Editing a minibinder against a Big-1 domain

A tyrosine sits on a strand of the target, a Big-1 domain-containing protein from Enterobacteriaceae, offering both an aromatic ring and a hydroxyl. Both helices of a 63-residue minibinder start out touching it.

Target sequence: MQSIGYTPIQERANVGTQEINCIDFCVKEGDTPVGGLTLSFLCNGHARLSHTTQVTDKQGIARVYLASETKEDVSIKAFYYDRGELNFQYAIVNFI

Starting binder: SKKTNKEIYKEIYEEPLKRIEELKKDAEKYGDKEVLELVKELLKQAKEKFEFWLKNAEKYPPQ

Modelled complex:
């Protein structure tokens, strides 16, 4: 079973297109990183993601940047679909 | 010496579209209506985010 995790997110971010916030999504099968896997990303609100899809590296990490001009809580859904099963995780960023 | 907006478009937008089409085909293969709705939302957000990045990406970082 593969799982999606993420490294500690910035729970608070400053609004603006110049303020770059970063989330690392990590995919593992057990303790083994999964490289070369395409993740898809959706977010709510007015946030702008740098990537709609991103491929995990050899450490199983897909990095996505985001910015918002609106003070809001943003939920980012990272997911992949494998052999009929949807795997996903949410990350939450609070733009202040 | 900088890439044109068309070149940026191909590298940032077209590659994700190919991957989204692969997801769509997989979802159709398994008849997964929930994932097909995610595909529709991915395509919508990809267009919106591409327009944002095109306006703000005068610096083109390698990815």
């Amino acid at each position: 079973m593969q799982s999606i995790g993420y490294t500690p997110i910035q729970e608070r971010a400053n609004v603006g297109t110049q303020e770059i916030n970063c989330i690392d999504f990590c995919v593992k099968e057990g303790d083994t990183p999964v490289g070369g896997l395409t993740l898809s990303f959706l977010c709510n609100g007015h946030a702008r993601l740098s990537h709609t899809t991103q491929v995990t590296d050899k450490q199983g990490i897909a990095r996505v940047y985001l910015a918002s001009e609106t003070k809001e809580d943003v939920s980012i859904k990272a997911f992949y679909y494998d052999r009929g099963e949807l795997n996903f995780q949410y990350a939450i960023v609070n733009f202040i | 010496s900088k890439k044109t907006n068309k070149e940026i478009y191909k590298e940032i937008y077209e590659e994700p579209l190919k991957r989204i089409e692969e997801l769509k085909k997989d979802a159709e293969k398994y008849g997964d209506k929930e994932v097909l709705e995610l595909v529709k939302e991915l395509l919508k957000q990809a267009k919106e985010k591409f327009e944002f990045w095109l306006k703000n990406a005068e610096k083109y970082p390698p990815q």

Every structure and binding effect here is computed by a model, not measured. Each step edits the incumbent, the best design so far.

Step 1 is D26L/Q45E. The binder's Asp26, in helix 1, touches target Tyr81, while its Gln45, in helix 2, lies against target Leu42 and hydrogen-bonds to the Cys43 backbone. Predicted binding is far weaker, with no reliable pose. Glutamate cannot donate a hydrogen bond as glutamine can, which may matter, though either edit could be responsible.

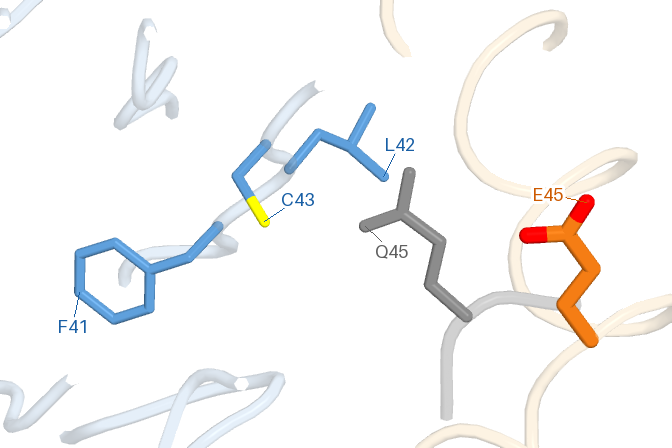
Q45E, laid onto the earlier pose near target Phe41, Leu42 and Cys43, with the old side chain gray, the new one orange and target residues blue. The close-ups each come from a single predicted structure, whose polar contacts are dashed; the discussion ignores those that don't recur across predictions.

Step 2, A27M/L38A, changes an alanine grazing target Tyr81 and a helix 2 leucine resting on target Phe79 and Leu86. The variant scores far below the incumbent and cannot be placed confidently. Alanine may leave that hydrophobic patch uncovered, or methionine may crowd its surroundings.

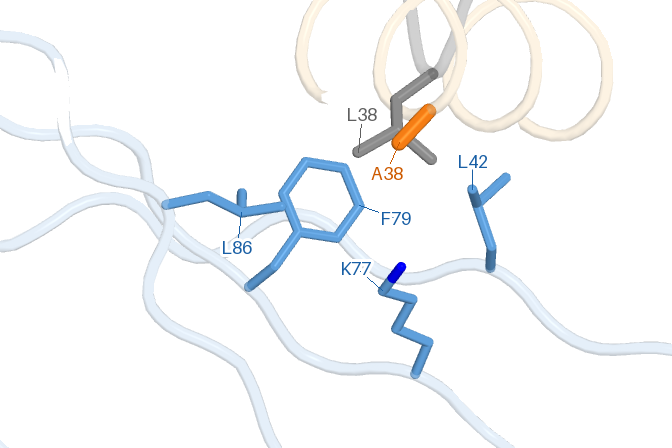
L38A, laid onto the earlier pose near target Leu42, Lys77, Phe79 and Leu86.

In step 3, Y13L/A46N, the binder's Tyr13 has no stable target contact, and its Ala46, in helix 2, meets target Thr52. The pair is predicted to be helpful and is carried forward. Asn46 adds a hydrogen bond to that threonine, a plausible source of the gain. Leu13 stays off the target but could act indirectly, since its neighbor Ile12 now reaches target His51.

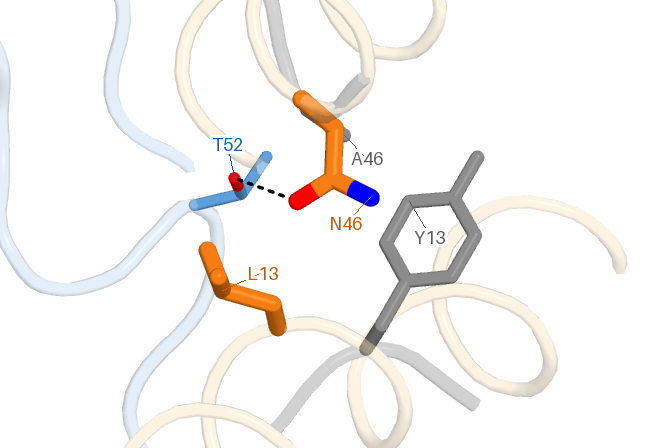
A46N and Y13L, with target Thr52.

Step 4 is Y30R/P62L. The binder's Tyr30, late in helix 1, lies against target Tyr81, Arg83 and Gly84, while Pro62, in its tail loop, has no steady partner. Predicted binding is stronger, and both edits stay. Arg30 keeps the tyrosine's partners, and Leu62 reaches target Ser50. The leucine may help seat the tail, although contacts also shift elsewhere.

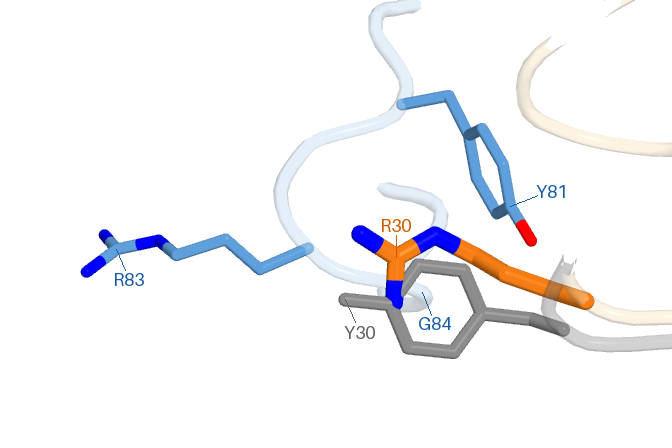
Y30R, with target Tyr81, Arg83 and Gly84.

Step 5 combines N5F/V35Q/L38Y/K49A. The binder's Asn5 has no lasting contact. In helix 2, Val35 touches target Tyr81, Leu38 covers target Phe79 and Leu86, and Lys49 meets target Arg48, Ser50 and Thr52. This design scores above the incumbent and replaces it. Tyr38 keeps the leucine's partners, adds target Leu42 and Tyr81, and hydrogen-bonds to target Lys77. Phe5 stays free, Gln35 still meets target Tyr81, and Ala49 only brushes target Leu49. Broader coverage by the ring is the likeliest explanation, but no edit is isolated.

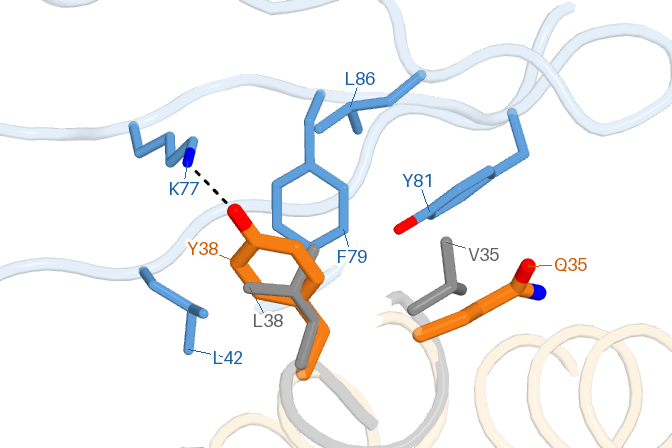
L38Y and V35Q, with target Leu42, Lys77, Phe79, Tyr81 and Leu86.

Step 6 is E15Y/R19Q/I20L/N46Y. In helix 1, Glu15 and Ile20 graze target Thr53, and Arg19 lies across target Thr38 and Thr53. The binder's Asn46 hydrogen-bonds to target Thr52. The set is predicted to be very harmful, leaving no dependable pose. Tyrosine may be too bulky for the space asparagine occupies.

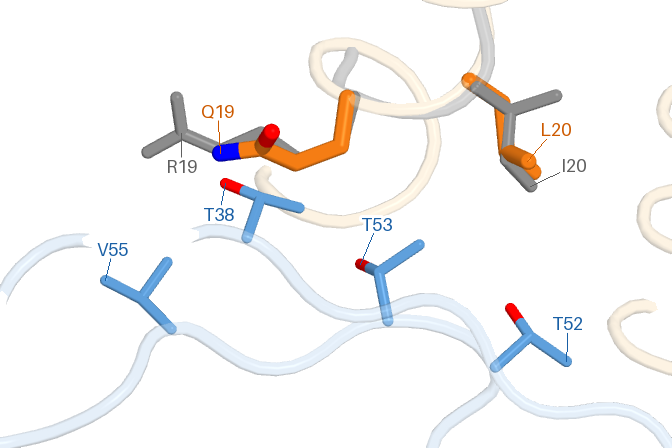
R19Q and I20L, laid onto the earlier pose near target Thr38, Thr52, Thr53 and Val55.

Step 7, Q45M/F52Y/Y60N/L62R, alters the glutamine bonded to target Cys43 and a helix 2 phenylalanine against target Arg48 and Ala67. In the tail, Tyr60 touches target Gln18, Glu19 and Ala67, and Leu62 touches target Ser50 and Tyr65. Predicted binding is much weaker, and the placement is uncertain. Losing the glutamine's amide or the tail's packing could each explain this.

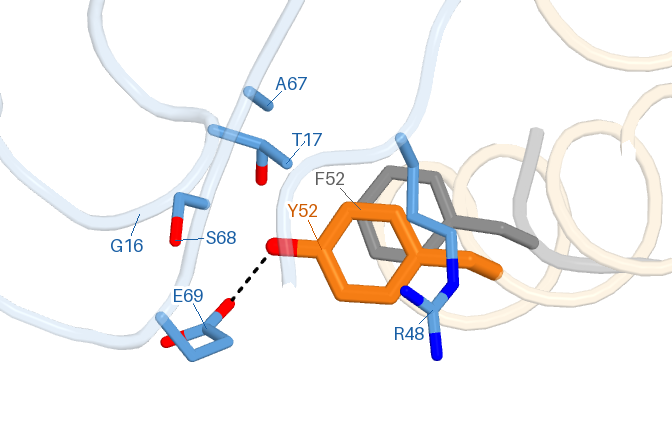
F52Y, with target residues including Arg48, Ala67 and Glu69.

Step 8, Y38F/L62I, edits the tyrosine bonded to target Lys77 and the leucine on target Ser50 and Tyr65. It scores about level with the incumbent, which stays. Phe38 loses the hydrogen bond and its contact with target Leu42 but covers the rest of the patch, and Ile62 keeps target Tyr65. The ring therefore seems to matter more than its hydroxyl.

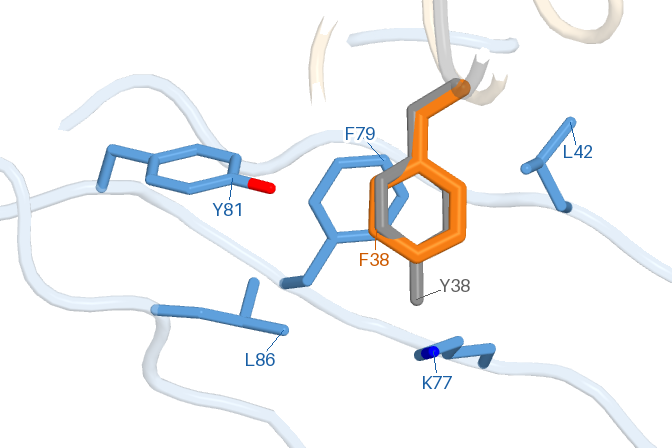
Y38F, with target Leu42, Lys77, Phe79, Tyr81 and Leu86.

Step 9, Q45G/K59E, replaces the glutamine on target Leu42 and Cys43 and a lysine skimming target Thr17, Gln18 and Glu69. The result scores far below the incumbent, without a trustworthy pose. Glycine removes the bonding side chain and may loosen helix 2, while the new glutamate could repel target Glu69.

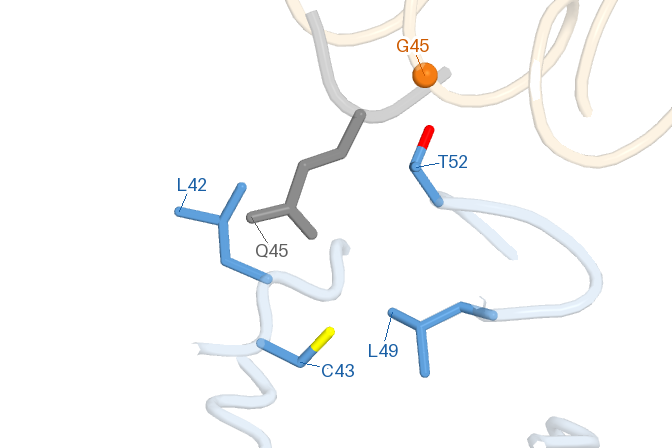
Q45G, with target Leu42, Cys43, Leu49 and Thr52.

Step 10 is R19N/Q35V, changing the arginine over target Thr38 and Thr53 and the glutamine against target Tyr81. The pair is predicted to be harmless but is not adopted. Asn19 keeps both threonines and hydrogen-bonds to target Thr53. Val35 touches target Tyr81 and Leu86, which the binder's Tyr38 gives up, so gains and losses may cancel.

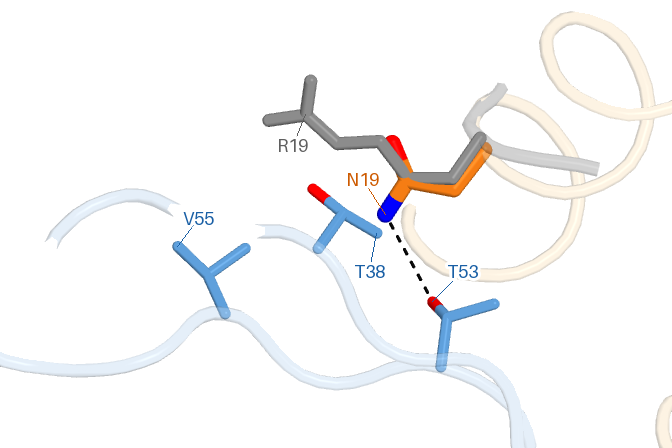
R19N, with target Thr38, Thr53 and Val55.

In step 11, E34R/N46H, the old glutamate grazes target Tyr81 and the old asparagine bonds to target Thr52. Predicted binding is weaker. His46 keeps the hydrogen bond, Arg34 remains marginal, and the binder's Ile12 leaves target Ser50. These contacts do not clearly explain the drop.

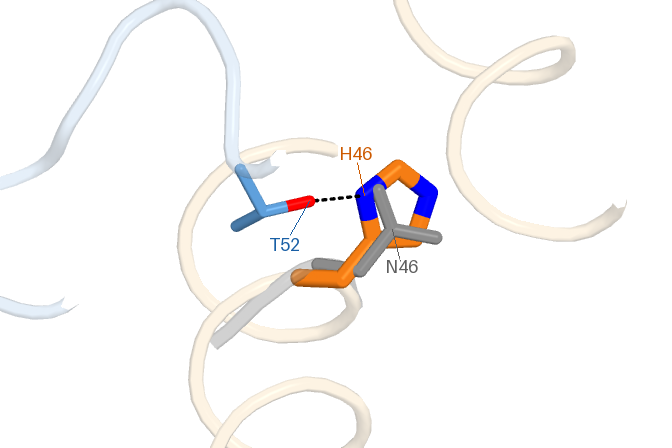
N46H, with target Thr52.

Step 12, E11M/R19K, edits a helix 1 glutamate just reaching target His51 and the arginine on target Thr38 and Thr53. Predicted binding is essentially unchanged, and the incumbent stays. Met11 settles against the histidine and Lys19 keeps both threonines, suggesting that this spot does not specifically need arginine.

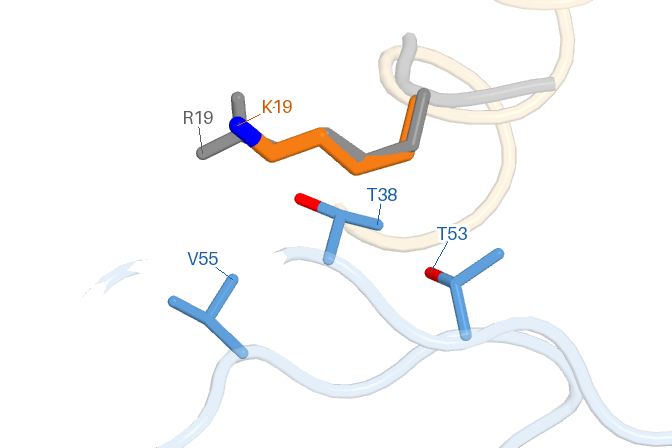
R19K, with target Thr38, Thr53 and Val55.

Step 13 is R30Y/F52D. The binder's Arg30 touches target Gly84, and its Phe52 rests on target Arg48 and Ala67. The pair is predicted to be very harmful, and no convincing pose emerges. Earlier designs dock with Tyr30, so suspicion falls on the aspartate, whose charge may not make up for a lost ring even beside an arginine.

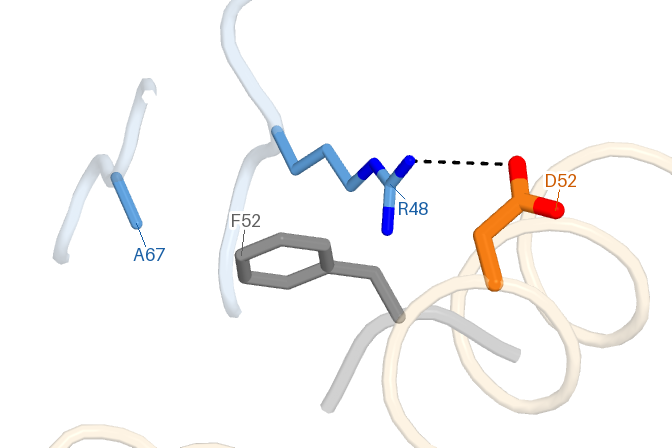
F52D, with target Arg48 and Ala67.

Step 14, Y38A/F52Y, changes the ring spanning the patch around target Phe79 and the ring on target Arg48 and Ala67. It scores below the incumbent. Ala38 reaches only target Phe79, whereas Tyr52 keeps its partners and adds a hydrogen bond to target Glu69. The uncovered patch probably accounts for the loss.

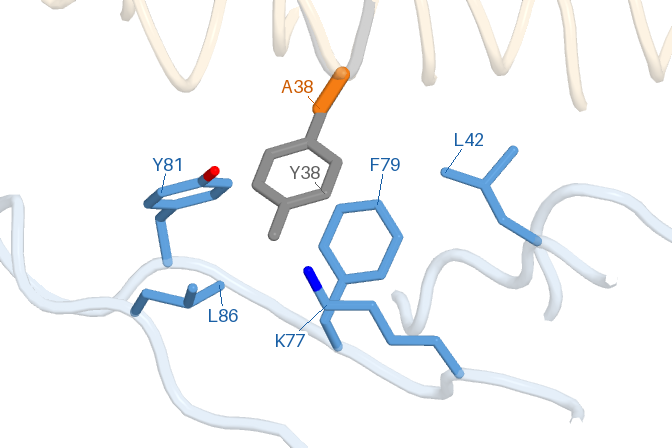
Y38A, with target Leu42, Lys77, Phe79, Tyr81 and Leu86.

Step 15 is P16N/R30Y/Y60H/L62A. The binder's Pro16 touches target Thr53, its Arg30 touches target Gly84, and its Tyr60 and Leu62 together cover target Gln18, Glu19, Ser50, Tyr65 and Ala67. Predicted binding is far weaker. Asn16 hydrogen-bonds to target Thr53, but the other new residues have no stable contacts. Release of the tail likely outweighs the new bonding.

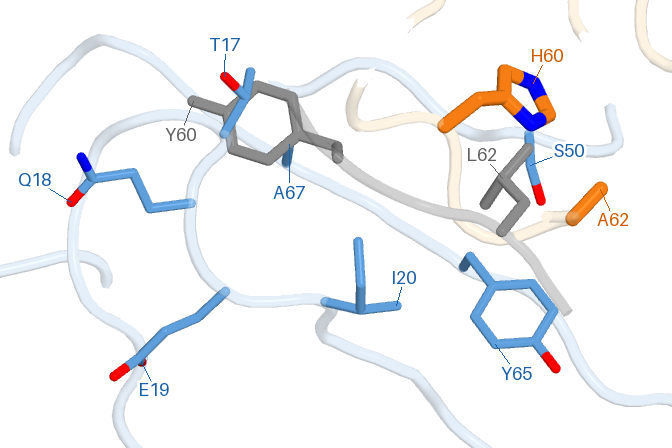
Y60H and L62A, with target residues including Gln18, Glu19, Ser50, Tyr65 and Ala67.

Step 16 is E11R/E15R/L23Y/A49E. The binder's Glu11, Glu15 and Ala49 lightly touch target His51, Thr53 and Leu49, respectively, and its Leu23 leans on target Tyr81. The variant scores far below the incumbent and has no reliable placement. Added bulk or altered charge could be responsible, but the cause is unresolved.

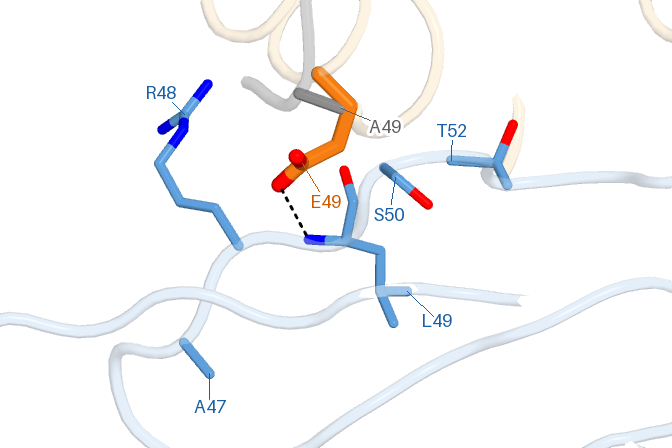
A49E, laid onto the earlier pose near target Arg48, Leu49, Ser50 and Thr52.

The best design is the one from step 5. It carries N5F/Y13L/Y30R/V35Q/L38Y/A46N/K49A/P62L, has a confidently modelled interface and scores far above the start.

Final binder: SKKTFKEIYKEILEEPLKRIEELKKDAEKRGDKEQLEYVKELLKQNKEAFEFWLKNAEKYPLQ

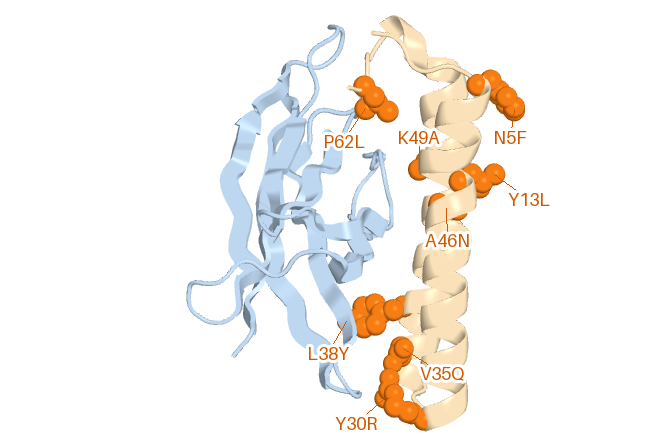
The final complex, with the target pale blue, the binder pale orange and side chains that differ from the start as orange spheres.

Against this target, the predictions favor an interface carried mainly by helix 2. Binder position 38 suits an aromatic ring, tyrosine or phenylalanine, over the patch around target Phe79, which the binder's Leu42 also touches. Amides suit the middle, with Gln45 bonding to the target's Cys43 backbone and Asn46 to target Thr52. Farther along, the predictions favor a ring at 52 against target Arg48 and Ala67. The binder's Trp53 bonds to the target's Leu49 backbone, though no edit tests it. In the tail, tyrosine at 60 and leucine or isoleucine at 62 extend the contact surface.

Binder positions 11, 19 and 35 appear more tolerant. The choices to avoid, each seen only alongside other edits, are alanine at 38, replacement of Gln45, rings at 46, aspartate at 52 and smaller side chains at 60 and 62. In these predictions, an extra hydrogen bond does not make up for lost packing.